The surface this nanobody covers on a pentapeptide repeat-containing protein from Salmonella enterica is a short stretch of helix and the loops nearby. It offers an exposed methionine beside a patchwork of positive arginines and negative aspartates.

Target sequence: MNSADLSKILEEHKVWITSMRESGSRANLRDANLRDANLRGANLRDANLRGADLRGANLRDANLRDANLCGANLCGANLRGANLRDANLRDANLCGADLRGANLRDAN

Starting nanobody: QVQLVESGGGLVQAGGSLTLSCVASGRTSSIRNMGWFRQAPGKEREFVAAIDWSDGSTNYADSVKGRFTISRDDAKNTVYLQMNSLKPEETAVYYCAAGGLNYYGGERRYRIYWGQGTQVTVSS

Predicted structure:
């Protein structure tokens, strides 16, 4: 996935979150190729990342609260300071991920 | 269940100001955001403003930007809508809304809870 397409998806998602889902659209990144993507500080709250390839992605300080990361591949991802509270991490691959300072309260 | 009670509506002259408030009660831990919608006679309900319950980020309909301000009092589970420079076309019933994530059938689903509405009338 190229960075322009990703940026458009994230902008629509921000509108969706902040408008009580009245406008914009939920980020649908299911099965997306996001290997080595720059997602530092991204607002991915409640985003669909089911099965996404996030190997080596930069998710430092990203907001992933309530995100669906079921089956996502986060191997080697930088998740330092990320907010993963209430995230669905069932079947996610976190081998080698950097989780220092991440908030994992109520993640599963 | 979340219950919402609005107050602060009434009659005001064009150019005037009103503050609406909405108190949430019940299972408020599920709330993720709160906001205001309005419905004029014969029109569909439309989005006015919302505030995120955890980080305080806001969103406004274009028609009210710069004139309306949404805010929150965390201790009271209360959201406010300060409405300045009111126009006659803003006459409507204003509804408080709370959006929450609840488990349903093993999945989390977003649901909006509505208040009863409060009438705002802006006279010319």
């Amino acid at each position: 996935m190229n960075s322009a397409d990703l940026s458009k998806i994230l902008e629509e998602h921000k509108v969706w979150i902040t408008s009580m889902r009245e406008s914009g659209s939920r980020a649908n990144l299911r099965d997306a190729n996001l290997r080595d993507a720059n997602l530092r500080g991204a607002n991915l709250r409640d985003a669909n990342l089911r099965g996404a390839d996030l190997r080596g992605a930069n998710l430092r300080d990203a907001n992933l609260r309530d995100a669906n990361l079921c089956g996502a591949n986060l191997c080697g991802a930088n998740l330092r300071g990320a907010n993963l509270r209430d995230a669905n991490l069932r079947d996610a691959n976190l081998c080698g991920a950097d989780l220092r300072g991440a908030n994992l309260r109520d993640a599963n | 269940q979340v219950q919402l009670v609005e107050s602060g509506g009434g009659l005001v002259q064009a150019g005037g100001s009103l503050t609406l408030s909405c108190v949430a009660s019940g299972r408020t831990s599920s709330i993720r955001n709160m906001g205001w919608f309005r419905q004029a006679p014969g029109k569909e309900r439309e989005f006015v403003a919302a505030i995120d319950w955890s980080d305080g980020s806001t969103n406004y309909a274009d028609s009210v930007k710069g004139r309306f301000t949404i805010s929150r009092d965390d201790a009271k589970n209360t959201v406010y809508l300060q409405m300045n420079s009111l126009k006659p076309e803003e006459t409507a019933v204003y509804y408080c809304a709370a959006g929450g994530l609840n488990y349903y059938g093993g999945e989390r689903r977003y649901r909006i809870y509505w208040g009863q509405g409060t009438q705002v009338t802006v006279s010319s």

All structures and binding effects here are computed, not measured in a laboratory. Each round mutates the parent, the best nanobody so far, and mutations carry forward only if they improve on it. Numbering is sequential along each chain, not by an antibody scheme, and residues are the nanobody's unless marked as the target's.

Round 1: Is S54N with A98L an improvement on the parent? Ser54, in the CDR2 loop, grazes target Arg45 and Arg65, while Ala98 in CDR3 grazes target Met20.

Prediction: No, it's a step backward. The variant has no reliable binding pose, so contacts cannot explain why.

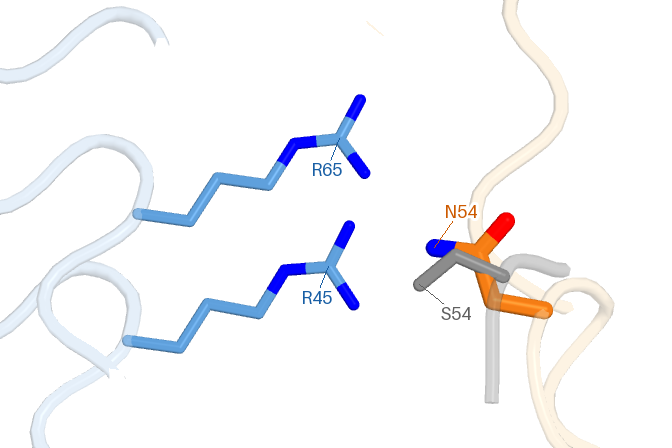
S54N near target Arg45 and Arg65, with the old side chain gray, the new one orange and target residues blue. Dashes in these pictures mark polar contacts in a single prediction; the text follows the consensus of the predictions, so the two can differ.

Round 2: Does S29F with R32Y gain or lose affinity? In CDR1, Ser29 makes no lasting contact. Arg32 forms salt bridges with target Asp66 and Asp86, despite lying near target Arg45 and Arg65.

Prediction: It loses affinity, and its pose is uncertain. Those bridges may outweigh the repulsion between arginines.

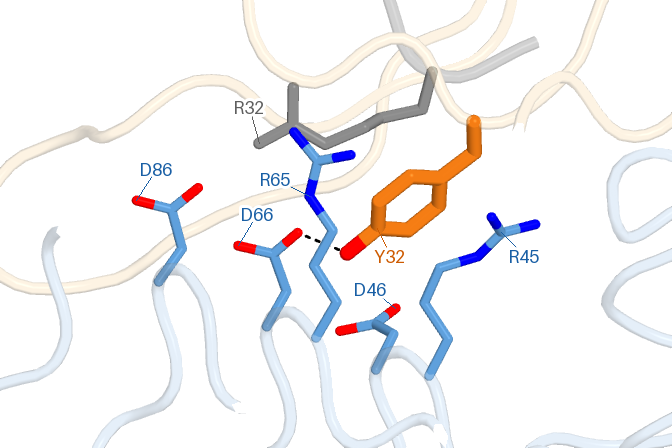
R32Y among target Arg45, Arg65, Asp66 and Asp86.

Round 3: Is S54R with A97G better, worse or equivalent? Ser54 skims the two target arginines, and Ala97 in CDR3 rests against target Met20.

Prediction: A worse binder, with no dependable pose. Either added repulsion or lost packing could be responsible.

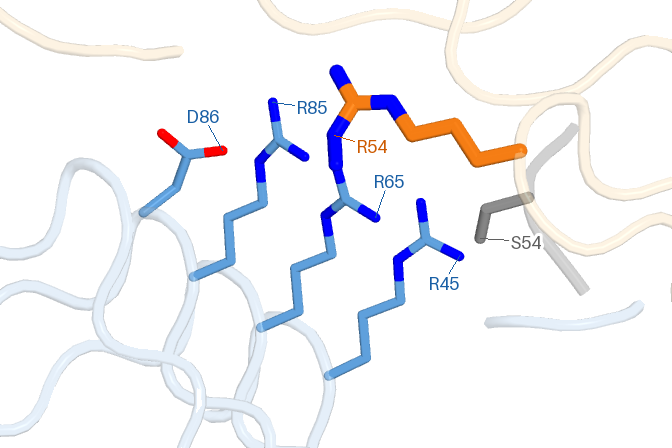
S54R near target Arg45, Arg65, Arg85 and Asp86.

Round 4: Does A97F, which enlarges that same alanine against target Met20, improve on the parent?

Prediction: No, it's a setback. The pose is unresolved, perhaps because a ring does not fit here.

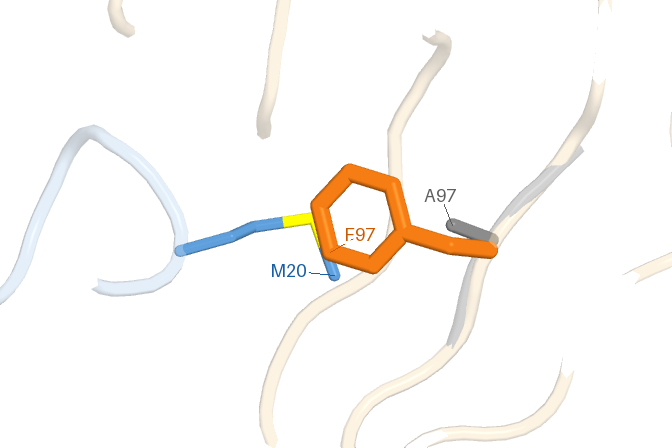
A97F beside target Met20, overlaid on the parent's pose.

Round 5: Does N33D raise or lower affinity? Asn33 in CDR1 lies against target Met20.

Prediction: It gains affinity, and N33D joins the parent. Asp33 keeps the methionine contact and adds salt bridges to target Arg21 and Arg45. Gaining a complementary charge without extra bulk probably outweighs the loss of a hydrogen bond from Asn59 to target Thr18.

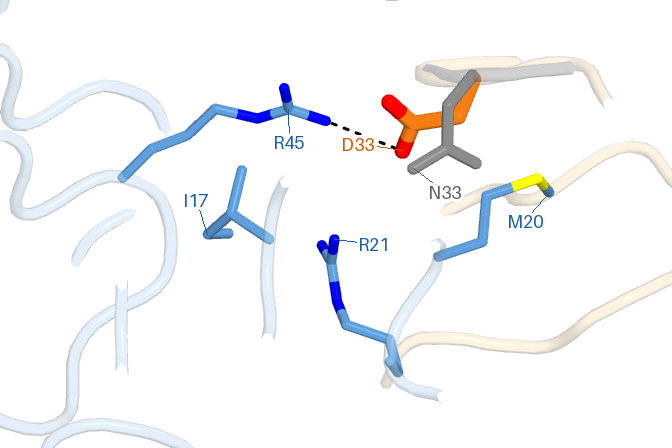
N33D with target Ile17, Met20, Arg21 and Arg45.

Round 6: How does R32Y with D33N compare: better, worse or equivalent? Arg32 pairs with target Asp66 and Asp86, and Asp33 with target Arg21 and Arg45.

Prediction: A worse binder. Tyr32 leans on target Arg45 and Arg65 and hydrogen-bonds to target Asp66, while Asn33 bonds to the backbone of target Ile17. Even with gains elsewhere, these neutral contacts seem poor substitutes for the salt bridges.

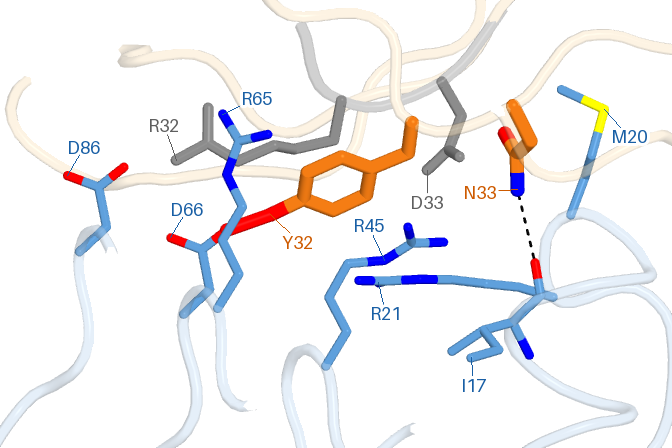
R32Y and D33N among target Arg21, Arg45, Asp66 and Asp86.

Round 7: Is Y110R an improvement? Tyr110 in CDR3 sits against target Met20 and Arg21.

Prediction: No, it's on par, so the parent stays. Arg110 touches target Trp16 and bridges to target Asp46, but approaches the positive target Arg21 and Arg26. Asp33 and Arg108 lose their bridges to target Arg21 and Asp66 respectively, while CDR3 gains hydrogen bonds. The changes apparently cancel.

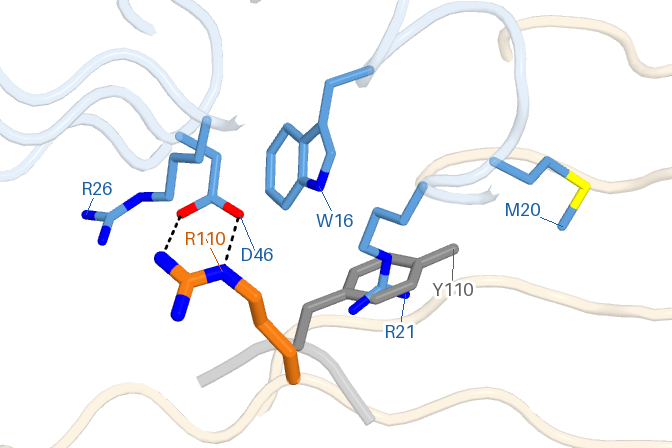
Y110R with target Trp16, Arg21, Arg26 and Asp46.

Round 8: Does D33H gain or lose affinity? Asp33 touches target Met20 while pairing with target Arg21 and Arg45.

Prediction: It loses a great deal, and no clear pose emerges. Histidine is bulkier and lacks the negative charge, so it probably suits those arginines poorly.

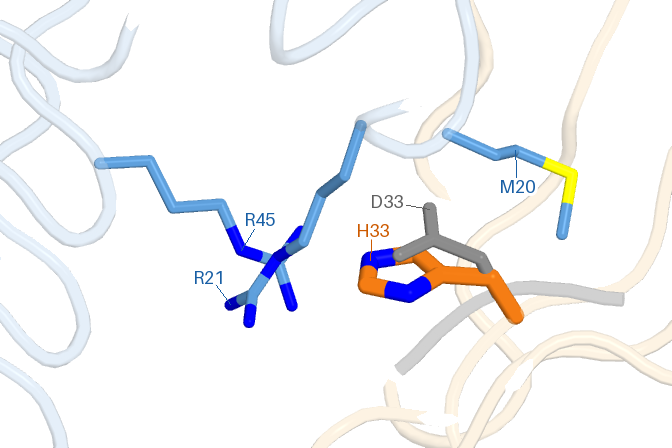
D33H beside target Met20, Arg21 and Arg45.

Round 9: Is D33N with R109Q better, worse or the same? Asp33 holds its salt bridges, whereas Arg109 in CDR3 has no regular partner on the target.

Prediction: A worse binder. Asn33 still touches target Met20 and Gln109 stays unengaged, so the missing bridges are the likeliest cause, mirroring round 5.

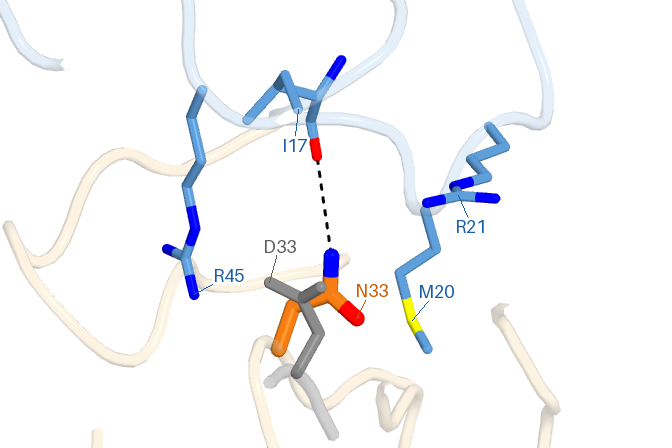
D33N with target Ile17, Met20, Arg21 and Arg45.

Round 10: Does D33Y with R108S improve on the parent? Asp33 pairs with target arginines, while Arg108 in CDR3 bridges to target Asp66 and hydrogen-bonds to the backbone of target Asp86.

Prediction: No, it's a long step backward, without a trustworthy pose. Both mutations remove a complementary charge, and either could be to blame.

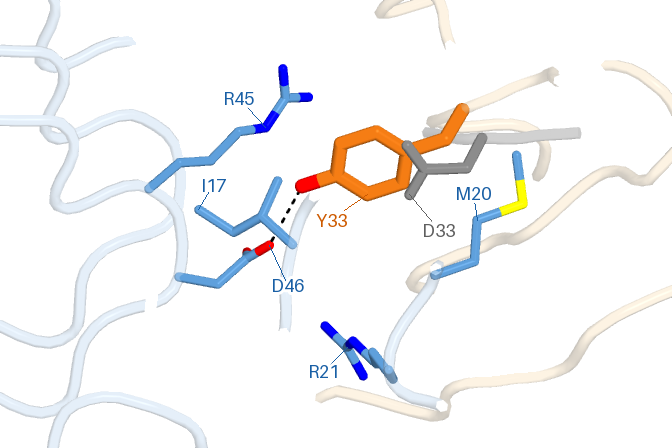
D33Y near target Met20, Arg21, Arg45 and Asp46.

Round 11: Does affinity rise or fall with E107Q and Y110L? Glu107 in CDR3 makes no consistent contact, and Tyr110 covers target Met20 and Arg21.

Prediction: It falls sharply, leaving the pose in doubt. Lost ring packing or the altered loop charge might contribute.

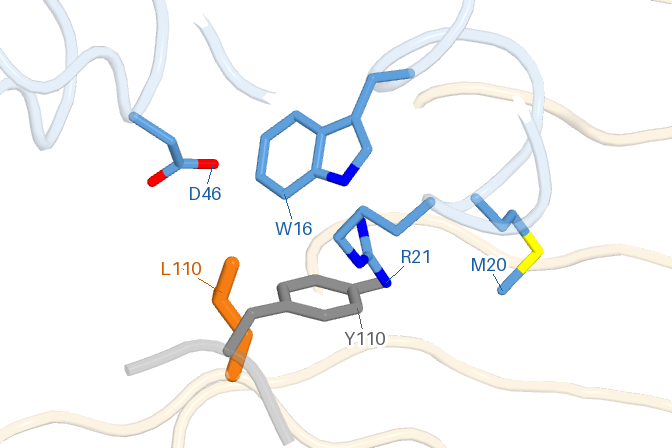
Y110L near target Trp16, Met20, Arg21 and Asp46.

Round 12: Is R108Y better, worse or equivalent? Arg108 holds target Asp66 and the backbone of target Asp86.

Prediction: A far worse binder that cannot be placed reliably. This single mutation suggests that the acidic patch favors arginine's charge and reach over a neutral ring.

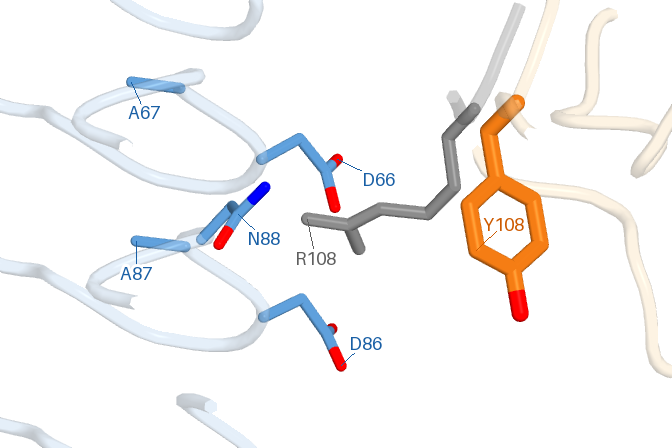
R108Y beside target Asp66, Asp86 and Asn88.

Round 13: Is D52L with G99N an improvement? Asp52 in CDR2 bridges to target Arg45, and Gly99 in CDR3 just brushes target Met20.

Prediction: No, it's a major setback, with no settled pose. Putting a greasy side chain beside an arginine is plausibly costly, though G99N may share the blame.

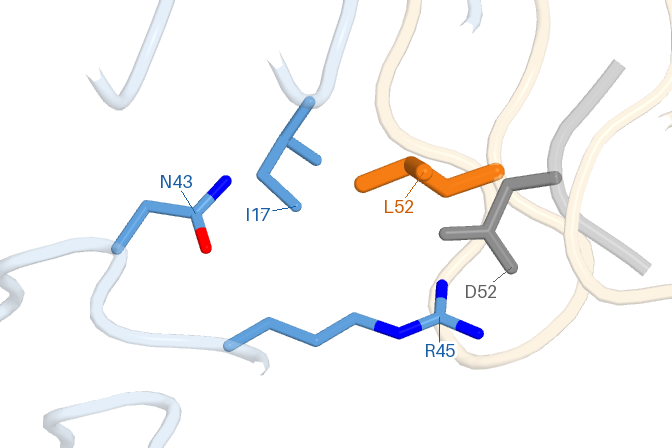
D52L near target Ile17, Asn43 and Arg45.

Round 14: Does R32F with Y110F gain or lose affinity? Arg32 bridges to target Asp66 and Asp86, and Tyr110 contacts target Met20 and Arg21.

Prediction: It loses heavily, and the pose is unclear. The Arg32 bridges again look important, but that residue has never been changed alone.

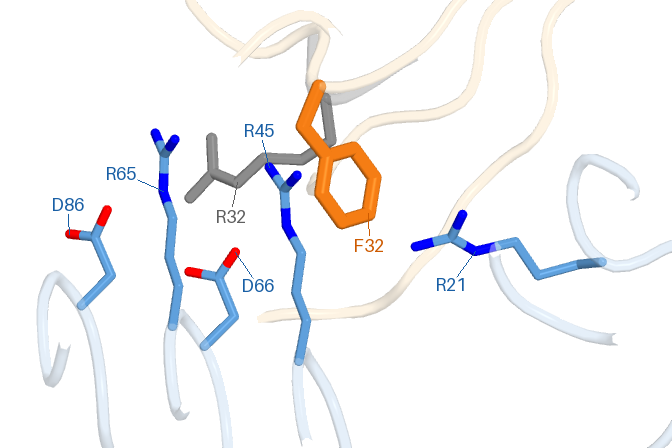
R32F among target Arg45, Arg65, Asp66 and Asp86.

Round 15: Is A97Y better, worse or the same? In this parent, Ala97 only lightly touches target Met20.

Prediction: A much worse binder, lacking a convincing pose. As with phenylalanine, there seems to be too little room for a ring.

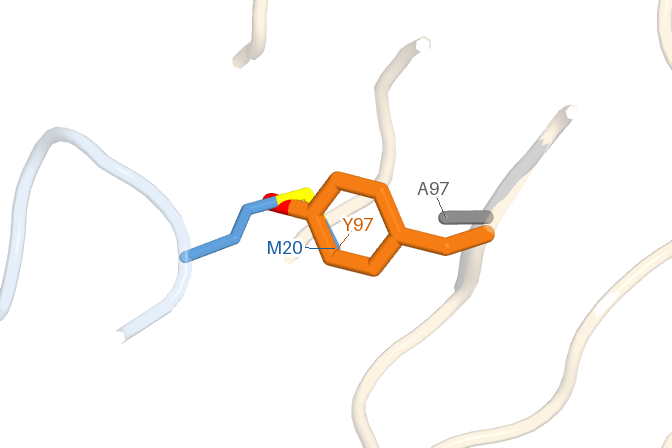
A97Y beside target Met20, overlaid on the parent's pose.

Round 16: Does S54T with Y110G improve on the parent? Ser54 grazes target Arg65, and Tyr110 rests on target Met20 and Arg21.

Prediction: No, it falls far behind, with an uncertain pose. Removing the whole tyrosine side chain is the more drastic change, although the threonine cannot be ruled out.

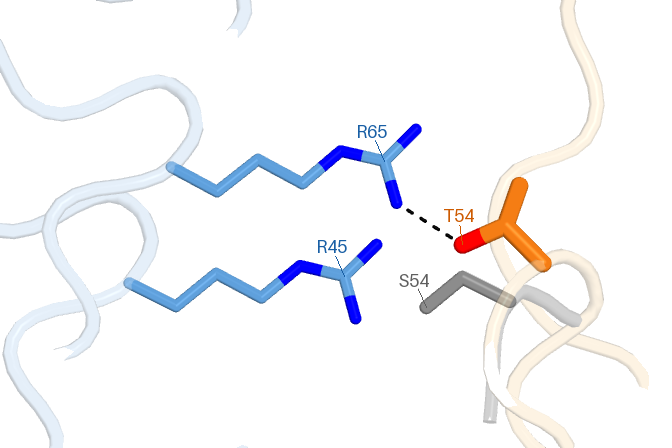
S54T near target Arg45 and Arg65.

Round 17: Does S54P with N59Y raise or lower affinity? Ser54 scarcely reaches target Arg65. Asn59, also in CDR2, touches target Thr18 and hydrogen-bonds to its backbone.

Prediction: It gains affinity, and both mutations are kept. Pro54 presses against target Arg65, which Arg32 no longer leans on, and Tyr59 lies on target Thr18 without the hydrogen bond. Asp52 gains a bridge to target Arg65, and the Phe47 backbone bonds to target Glu22. Proline may steady the loop and tyrosine may offer more surface, but their effects cannot be separated.

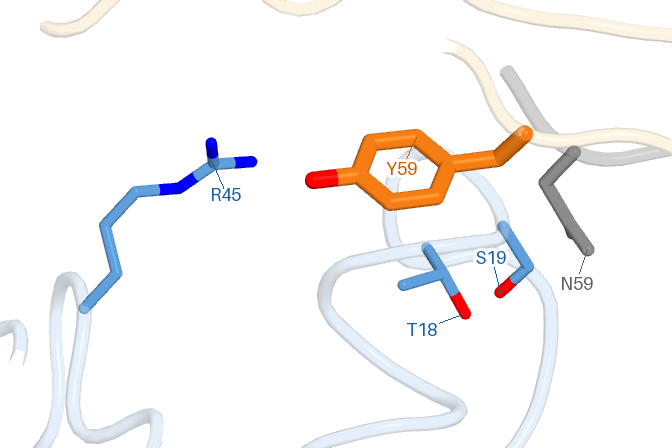
N59Y with target Thr18, Ser19 and Arg45.

Round 18: Is G99I with Y110R better, worse or equivalent? Gly99 brushes target Met20, and Tyr110 now rests on target Arg21.

Prediction: A better binder, so both mutations carry forward. Ile99 fits against target Met20 and Arg21. Arg110 again reaches target Trp16 and Asp46 despite nearby positive charges, and Arg108 again loses its salt bridge. Since Y110R alone is neutral on an earlier parent, the isoleucine's packing may tip the balance, but it is untested alone.

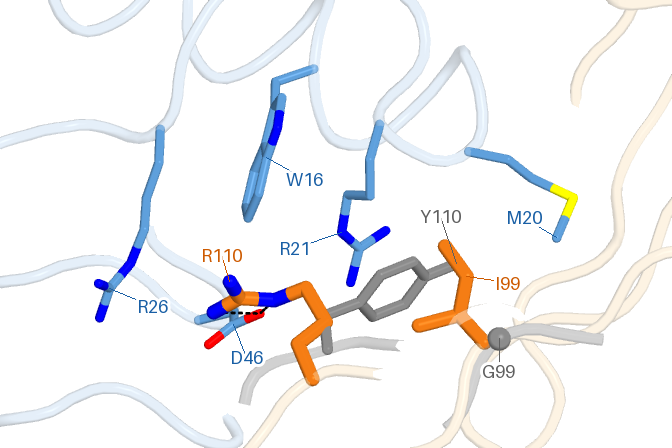
G99I and Y110R with target Trp16, Met20, Arg21, Arg26 and Asp46.

The best design combines N33D, S54P, N59Y, G99I and Y110R. It is predicted to bind far better than the starting nanobody, with a confidently modelled interface.

Final nanobody: QVQLVESGGGLVQAGGSLTLSCVASGRTSSIRDMGWFRQAPGKEREFVAAIDWPDGSTYYADSVKGRFTISRDDAKNTVYLQMNSLKPEETAVYYCAAIGLNYYGGERRRRIYWGQGTQVTVSS

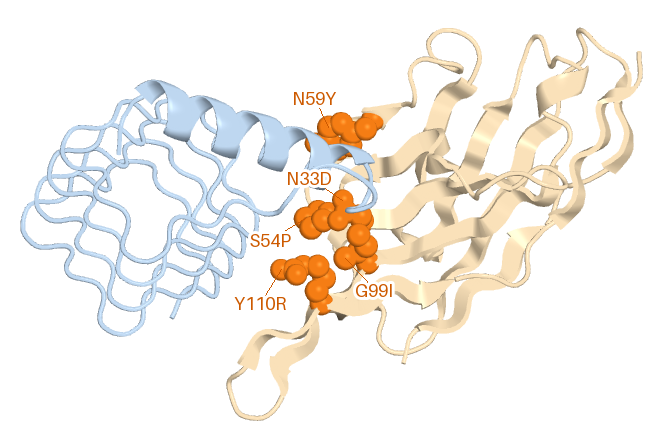
The final complex, with the target pale blue, the nanobody pale orange and mutated side chains as orange spheres.

So what does this target want? The predictions favor charges matched patch by patch. Asp33 faces target Arg21 and Arg45 and is the clearest single gain, while Asp52 and Asp55 extend that acidic surface to target Arg65. Arg32 and Arg108 serve target Asp66 and Asp86.

They also favor a snug hydrophobic cradle for target Met20, made of Ala50, Ile99 and the framework's Phe37 and Phe47. Pro54 and Tyr59 do well as a pair, and position 110 accepts tyrosine or arginine. They argue against aromatic rings at 97 and against giving up the charge at 33 or 108. The same caution applies at 32 and 52, though there the evidence comes only from paired mutations.